E70 stood on a helix of the target, an Asp23/Gls24 family envelope stress response protein from Streptosporangiaceae. It was a negatively charged residue in a stretch of surface otherwise rich in small ones: A67, A71, G73 and A76. Around this patch lay acidic E11, E63, D74 and D78, and a loop formed by C16, P17 and Q18. A binder here had to fit closely against small side chains while satisfying the charged and polar groups around them.

Target sequence: MSGGLAGQVAERARACPQVEELSSGPFGTIATYLPGESVPGVAVRDDEIEIHVIARYGPPLPEVGTAVREAVGDLAGDRRVNVTIDDVRTHAPAAKPAKKPAKKKERRSS

The binder was a nanobody, numbered sequentially along the chain.

Starting binder sequence: QVQLQESGGGLVQAGGSLRLSCAASGTTVSDNAMGWYRQAPGKQREWVAGIGTLGSIFYADFVKGRFTISRDNAKNTVFLQMNSLKPEDTAVYYCNRMAAGPGRRGDPWGKGTQVTVSS

Modelled complex:
């Protein structure tokens, strides 16, 4: 278990089979800073948690948002969870953050 | 009111297996992201695994392929199959909904089910 809330959020987001890695955003500015470390790709605010990811190619993009929001779920408390997909990684069908994901075909989430 | 009842714990030797069950009432397990959590003596409760409404499965890093979460919609039940158990897996295990969003209403934690892994 690394870091506080932001670290736990990052672990859950990385556990999603649809997520290749977390992203610091287009300007490298999305992060949470803790004593002695930072958590790139996660910003915890009073009313929201902002998460930036690089998606694995293949899954429909709306499924990525749904998966990350659900994985973070109860950590959010009263906060909204905003997921932004900064890029899609096309080179790594063998790179896998999680094992044995369920095979699903899902409609877009709003 | 949502009620979640954990069962299936026990005493097992290291390397052994247990299957935990989480029977739900007042909610449908397939309509919610559901999670398993654990709390060892002197430690904070920690997340173990989750299963989303679209069937995505999430595991904490320490699981390392040893546990499998699943659900049986007909029984309204979530399971955690635990294999290759280690003494550090000793804890009370809980299930709960992984609820999120504005106006979040956390469900009360159940009693949990004790898992004890002896060396």
């Amino acid at each position: 278990m690394s870091g506080g809330l932001a670290g736990q959020v990052a672990e859950r987001a990385r556990a999603c089979p649809q997520v290749e890695e977390l992203s610091s955003g287009p300007f490298g500015t999305i992060a949470t800073y803790l004593p002695g470390e930072s958590v790139p790709g996660v910003a915890v605010r009073d009313d929201e948690i902002e998460i930036h990811v690089i998606a694995r190619y293949g899954p429909p993009l709306p499924e990525v948002g749904t998966a990350v929001r659900e994985a973070v779920g109860d950590l959010a408390g009263d906060r909204r969870v905003n997921v932004t997909i900064d890029d899609v990684r096309t080179h790594a069908p063998a790179a896998k953050p999680a094992k044995k994901p369920a095979k699903k075909k899902e409609r877009r989430s709003s | 009111q949502v009620q979640l009842q954990e069962s299936g714990g026990g005493l097992v030797q290291a390397g052994g297996s247990l299957r935990l069950s989480c029977a739900a009432s007042g909610t449908t397990v397939s309509d919610n992201a559901m999670g398993w959590y654990r709390q060892a003596p002197g430690k904070q409760r920690e997340w173990v695994a989750g299963i989303g409404t679209l069937g995505s499965i999430f595991y904490a890093d320490f699981v390392k392929g040893r546990f499998t979460i699943s659900r049986d919609n007909a029984k309204n039940t979530v399971f955690l199959q635990m294999n290759s158990l280690k003494p550090e897996d000793t804890a009370v295990y809980y299930c709960n909904r992984m609820a999120a969003g504005p106006g979040r209403r956390g469900d009360p934690w159940g009693k949990g089910t004790q898992v004890t892994v002896s060396s």

In the starting model, T53 in CDR2 hydrogen-bonded to E70 and packed against it, with A33 of CDR1 alongside. L54 covered E63 and T66, and F58 filled a pocket lined by A15, C16, P17, A67 and A71. Framework Y37 hydrogen-bonded to D74. In CDR3, M98 lay on A71 and A100 on G73.

All structures and effects described here were computed from modelled interfaces; none was measured by experiment.

## Variant 1: G55->L and R104->K

With G55->L in CDR2 and R104->K in CDR3, the predicted association of this binder with the target seemed to hold, and the starting design remained the current lead. G55 had no lasting contact with the target, and neither did L55. R104 had only grazed G77 and D78, and K104 lost even that. P102 also let go of R80. Changes at such a thinly connected edge probably had little to disturb.

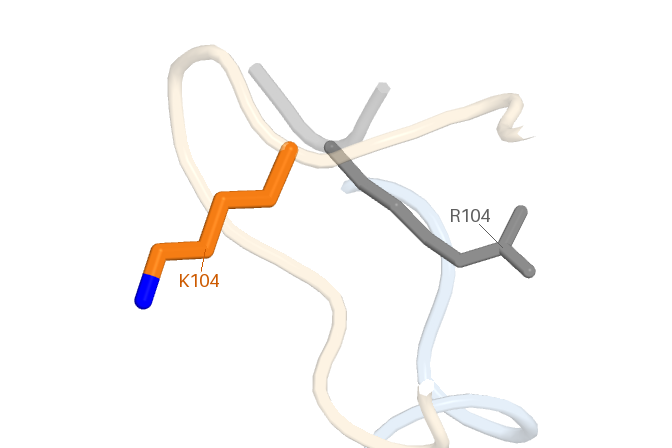
The R104->K mutation, with the old side chain in gray and the new one in orange; no target residue, which would be blue, lies close enough to be drawn. Throughout, dashed lines are the polar contacts of just the one model drawn; the discussion ignores those that don't recur across predictions.

## Variant 2: L54->Y and A100->I

In this binder, L54->Y in CDR2 together with A100->I in CDR3 was predicted to reduce binding greatly, so the lead stayed as it was. L54 had packed against E63 and T66, and A100 against G73. The new model was too uncertain for its contacts to be read. Both replacements were larger than the originals, and crowding may have contributed, but the pair could not show which mutation mattered.

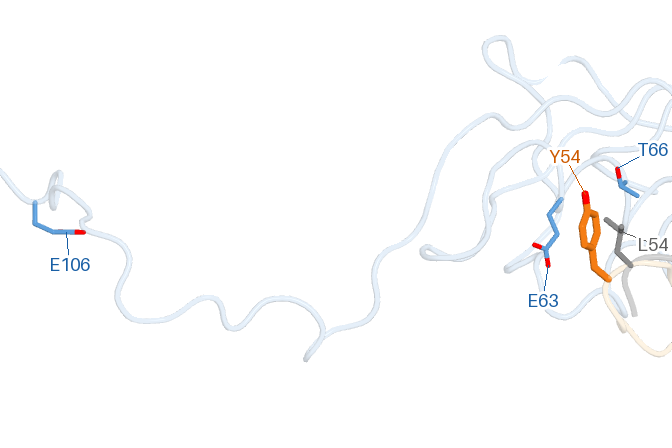
The L54->Y mutation near target residues E63, T66 and E106.

## Variant 3: L54->Y and G103->A

The short version for L54->Y with G103->A, a CDR3 change: likely much worse binding, and no change of lead. Y54 again replaced the leucine that had covered E63 and T66, while G103 had made only slight contact with D78. No trustworthy placement emerged for either new side chain. Tyrosine had now failed twice at position 54 with different partners, which suggests, without proving, that its larger, more polar side chain suited this spot poorly.

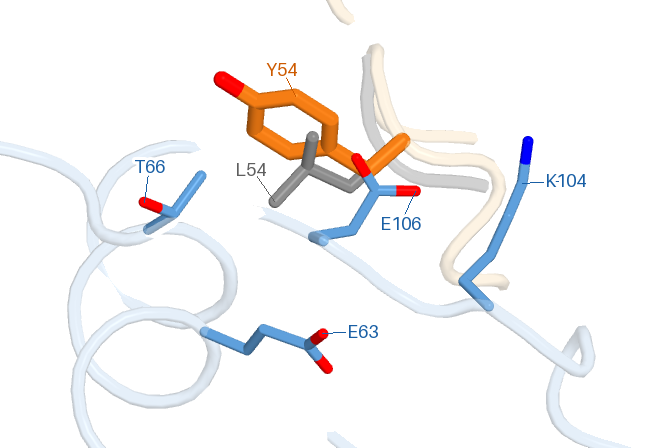
The L54->Y mutation, with the variant laid onto the earlier design's pose, near target residues E63, T66, K104 and E106.

## Variant 4: S56->A and A100->L

The binding outlook for S56->A in CDR2 and A100->L in CDR3 was likely strongly negative, and the lead was kept. S56 had hydrogen-bonded to Q18, and A100 had rested on G73. Alanine has no side-chain group able to replace that hydrogen bond, while leucine brought more bulk to the glycine. Either could have hurt, but the predicted complex was too unsettled to separate them.

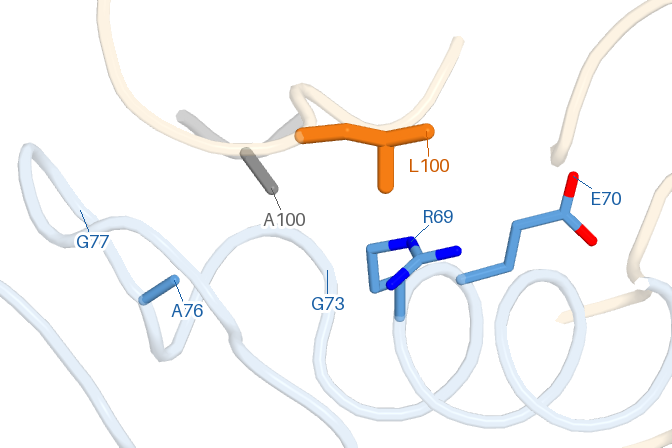
The A100->L mutation near target residues R69, E70, G73, A76 and G77.

## Variant 5: G52->L and I57->D

With G52->L and I57->D, both in CDR2, the association of this binder with the target was predicted to deteriorate sharply. The lead did not change. G52 had lightly touched E70, and I57 had brushed A15 and P17. The mutations placed a bulky side chain near the first site and a negative charge near the second, a poor match for A15 and P17. That is a plausible reason, although the model gave no dependable contacts to confirm it.

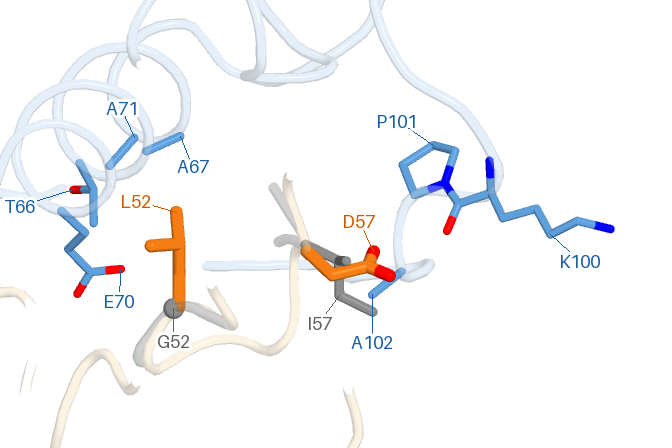
The G52->L and I57->D mutations, with the variant laid onto the earlier design's pose, near target residues T66, A67, E70, A71, K100, P101 and A102.

## Variant 6: R97->Y and P102->A

In this binder, R97->Y and P102->A, both in CDR3, were predicted to reduce binding greatly, leaving the lead in place. R97 had no steady contact with the target, whereas P102 had packed against R80. Losing the proline's contact seems too small a cause, since variant 1 had lost it without a predicted penalty. With no reliable arrangement of the new interface, the contacts did not explain the size of the fall.

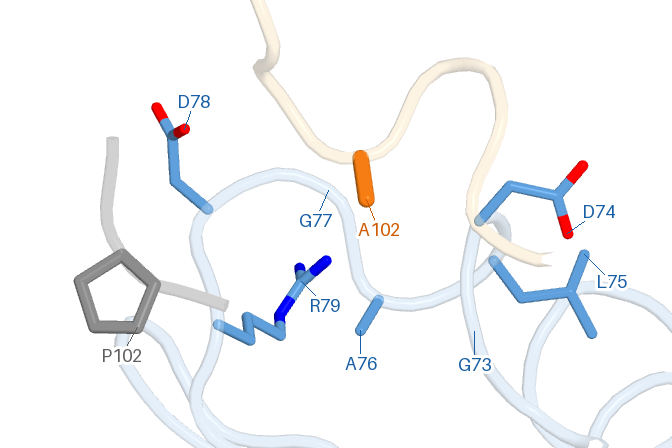
The P102->A mutation, with the variant laid onto the earlier design's pose, near target residues G73, D74, L75, A76, G77, D78 and R79.

## Variant 7: A99->L and G103->S

The short version for A99->L and G103->S, both in CDR3: likely much worse binding, with the lead unchanged. A99 had sat lightly against G73 and D74, and G103 near D78. The new positions could not be modelled with confidence. Leucine's extra bulk beside G73 may have been hard to accommodate, but the serine was never tested apart from it.

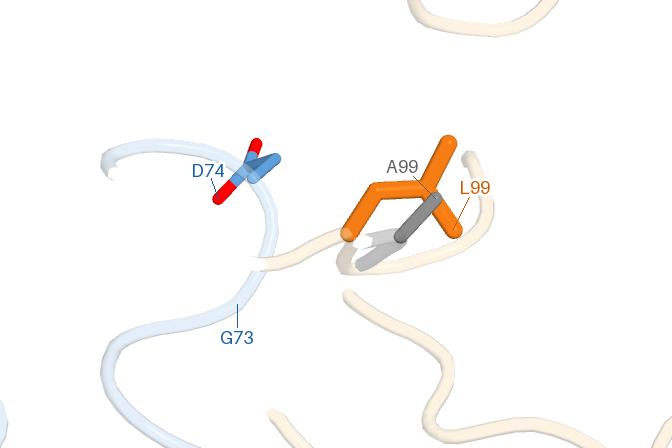
The A99->L mutation, with the variant laid onto the earlier design's pose, near target residues G73 and D74.

## Variant 8: S56->E and G101->L

The binding outlook for S56->E in CDR2 and G101->L in CDR3 was likely strongly negative, so the lead stood. S56 had hydrogen-bonded to Q18, while G101 had made faint contact with G77, D78 and R79. Glutamate added a negative charge to a region that already held E63 and E70, so repulsion is a reasonable suspicion. The uncertain model could not rule out the leucine as the cause.

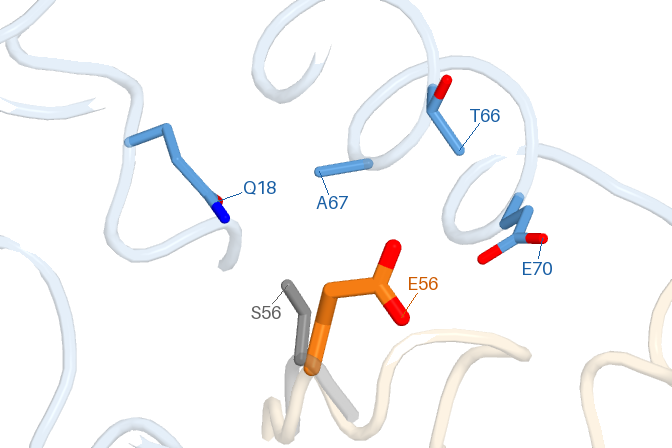
The S56->E mutation, with the variant laid onto the earlier design's pose, near target residues Q18, T66, A67 and E70.

## Variant 9: A100->S and G106->N

With A100->S and G106->N, both in CDR3, the association of this binder with the target was predicted to improve, and the variant became the current lead. S100 still packed against G73, as A100 had. Position 106 had no steady target contact before or after, and P102 lost its contact with R80. Serine was small enough to keep its place on the glycine, but nothing in the listed contacts accounted for the gain.

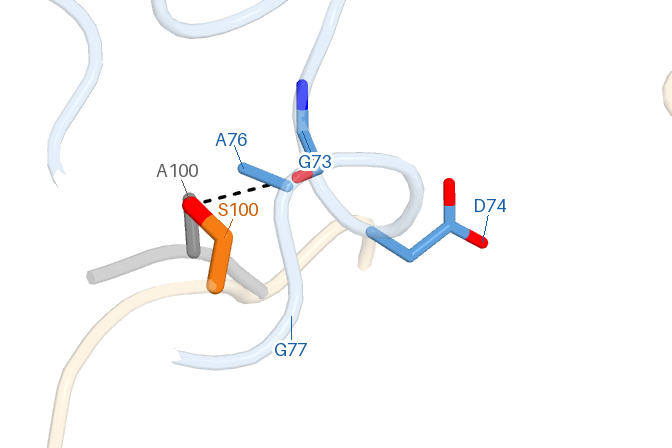
The A100->S mutation near target residues G73, D74, A76 and G77.

## Variant 10: A33->R and L54->R

In this binder, A33->R in CDR1 and L54->R in CDR2 were predicted to reduce binding greatly, and variant 9 remained the lead. A33 had packed against E70, and L54 against E63 and T66. Arginine's positive charge might have been expected to suit these acidic residues, yet no convincing pose resulted. Its size was perhaps too great for a closely packed surface, though the two sites were not separated.

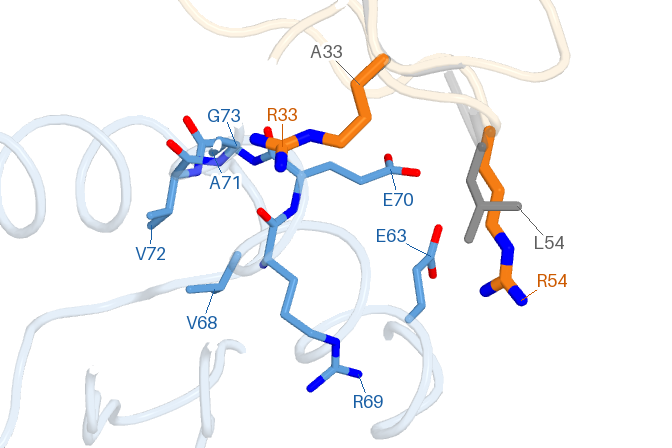
The L54->R and A33->R mutations, with the variant laid onto the earlier design's pose, near target residues E63, V68, R69, E70, A71, V72 and G73.

## Variant 11: S56->F and I57->T

The short version for S56->F and I57->T, both in CDR2: likely better binding, and a new current lead. S56 had hydrogen-bonded to Q18; F56 instead packed against P17, Q18 and E63. T57 kept the light touch on A15 and P17 that I57 had made. Elsewhere, the unchanged R105 gained a salt bridge with D78. The broader aromatic contact probably helped, but the new salt bridge and the threonine could also have contributed.

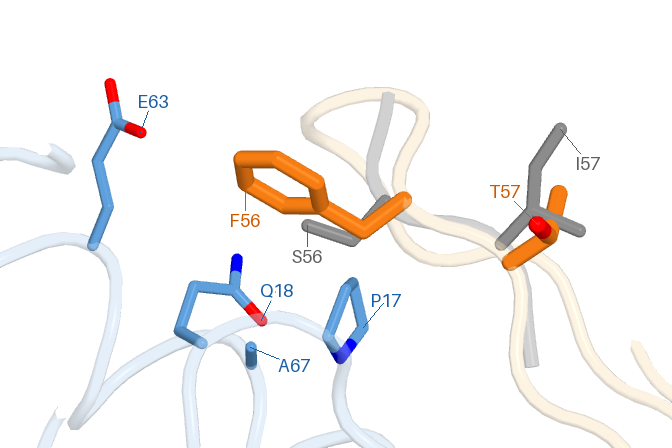
The S56->F and I57->T mutations near target residues P17, Q18, E63 and A67.

## Variant 12: G52->Q and T53->S

The binding outlook for G52->Q and T53->S, both in CDR2, was likely strongly negative, and variant 11 was retained as lead. G52 had only skimmed E70, whereas T53 had packed against it and hydrogen-bonded to it through both backbone and side chain. The contacts of the replacements could not be resolved. Serine keeps threonine's hydroxyl, so the bulkier glutamine was the likelier culprit, though this pair alone could not settle the matter.

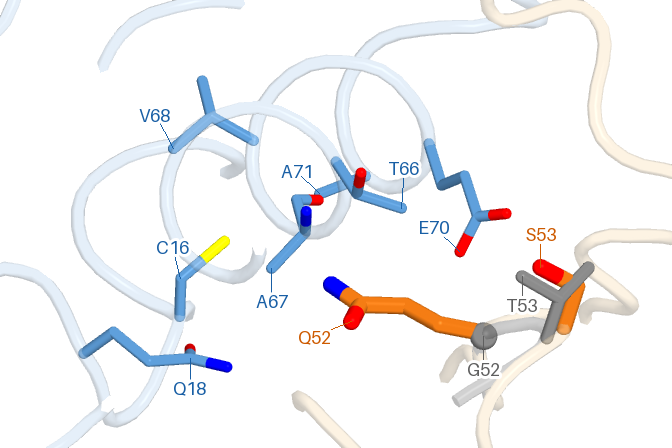
The G52->Q and T53->S mutations, with the variant laid onto the earlier design's pose, near target residues C16, Q18, T66, A67, V68, E70 and A71.

## Variant 13: F56->S and R105->K

With F56->S in CDR2 and R105->K in CDR3, the association of this binder with the target was predicted to deteriorate sharply, so the lead was not replaced. F56 had packed against P17, Q18 and E63, and R105 had paired with D78. Serine gave up the aromatic surface, a likely cost. Lysine kept the positive charge, but whether it kept the salt bridge could not be judged from so uncertain a model.

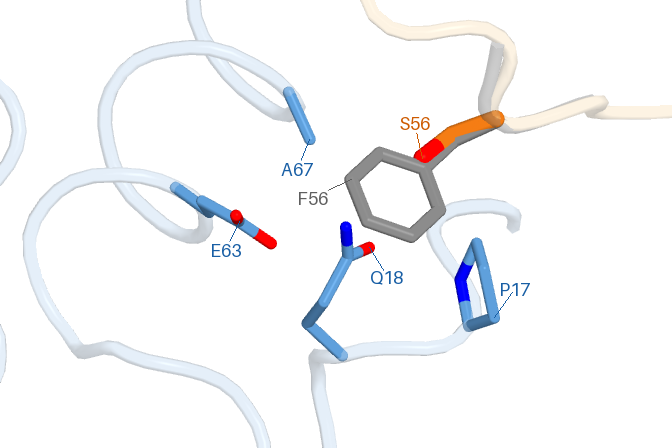
The F56->S mutation, with the variant laid onto the earlier design's pose, near target residues P17, Q18, E63 and A67.

## Variant 14: T53->S and G103->R

In this binder, T53->S in CDR2 and G103->R in CDR3 were not predicted to alter binding appreciably, and the lead stayed put. S53 preserved both hydrogen bonds to E70 but lost threonine's packing against it. Position 103 had no steady target contact with either residue. The retained hydroxyl probably explains why serine was tolerated, and this result strengthened the suspicion against G52->Q in variant 12.

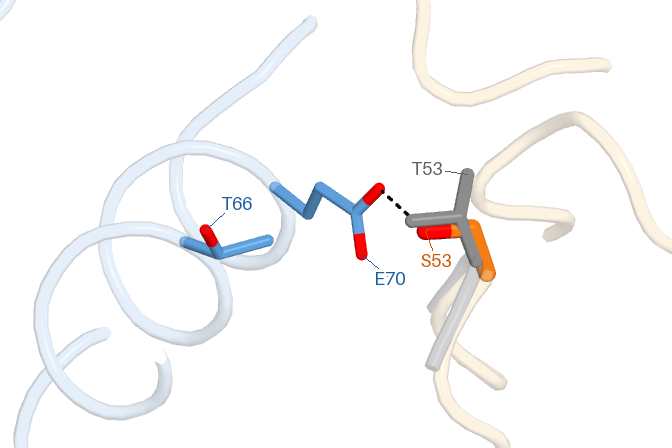
The T53->S mutation near target residues T66 and E70.

## Variant 15: L54->S and R105->Y

The short version for L54->S in CDR2 and R105->Y in CDR3: likely worse binding, with no new lead. S54 barely reached E63 and lost T66, while Y105 gave up the salt bridge with D78. F56 shifted its packing, gaining A67 and E70 but losing Q18, and F58 lost C16 and P17. Less nonpolar surface and a missing positive charge were both plausible causes, and their shares could not be divided.

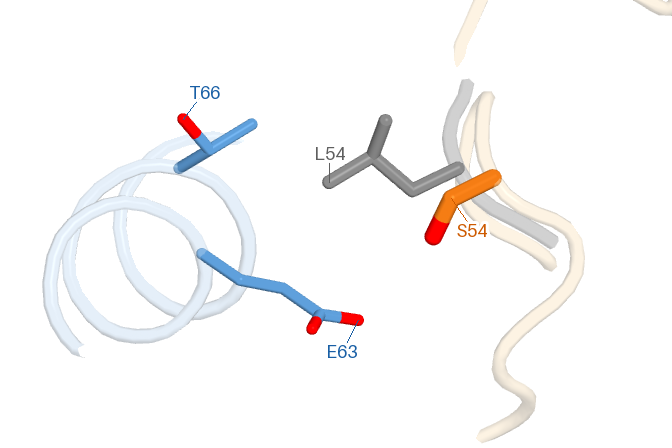
The L54->S mutation near target residues E63 and T66.

## Variant 16: Y59->I and M98->N

The binding outlook for Y59->I in CDR2 and M98->N in CDR3 was likely strongly negative, and the lead held its position. Y59 had made slight contact with A15, and M98 had packed against A71. Asparagine is more polar than methionine and probably suited the alanine less well. No credible new contacts could be read, so the role of Y59->I stayed open.

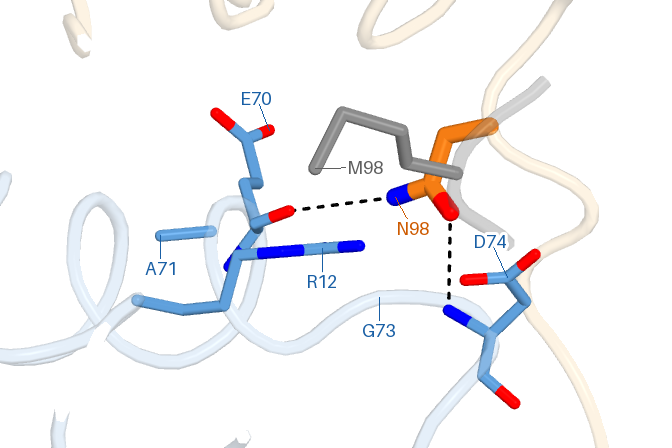
The M98->N mutation, with the variant laid onto the earlier design's pose, near target residues R12, E70, A71, G73 and D74.

## What this target wants from a binder

The best design overall was variant 11, carrying A100->S, G106->N, S56->F and I57->T. It was predicted to bind far better than the starting design, though its modelled interface deserved only moderate confidence.

Final binder sequence: QVQLQESGGGLVQAGGSLRLSCAASGTTVSDNAMGWYRQAPGKQREWVAGIGTLGFTFYADFVKGRFTISRDNAKNTVFLQMNSLKPEDTAVYYCNRMASGPGRRNDPWGKGTQVTVSS

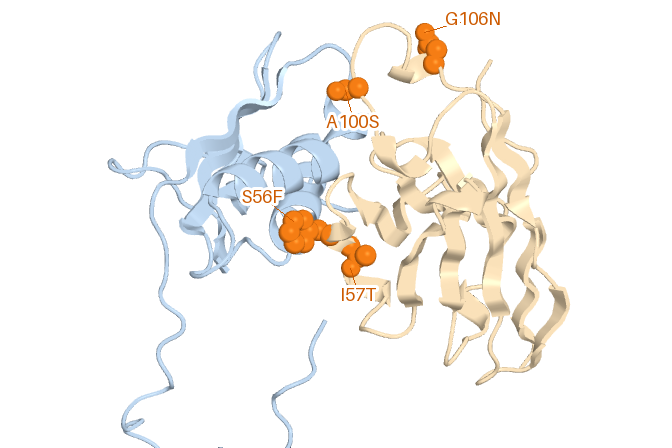
The whole final complex, with the target in pale blue, the binder in pale orange and the side chains that differ from the start shown as orange spheres.

The predictions favored a small hydroxyl residue at position 53 to hydrogen-bond with E70; threonine and serine both served. At position 54 they favored leucine over E63 and T66, since variants with tyrosine, arginine or serine there all fared worse, always alongside another mutation. Phenylalanine at 56 appeared to suit P17, Q18 and E63, and arginine at 105 to suit D78, but neither was isolated. Position 100 called for a small residue against G73: alanine and serine were accommodated, while variants with isoleucine or leucine fell sharply. M98 on A71 seemed worth keeping.

F58, Y37, W47 and D61 also carried modelled contacts, to the A15–P17 pocket, D74, R12 and E11 respectively, but were never varied. The predictions advised against bulk at G52, and more tentatively against bulk at A33 and A99 or a negative charge at 56 or 57. Positions 55, 103 and 104 had little steady contact and looked more permissive, though not every change there was tested alone.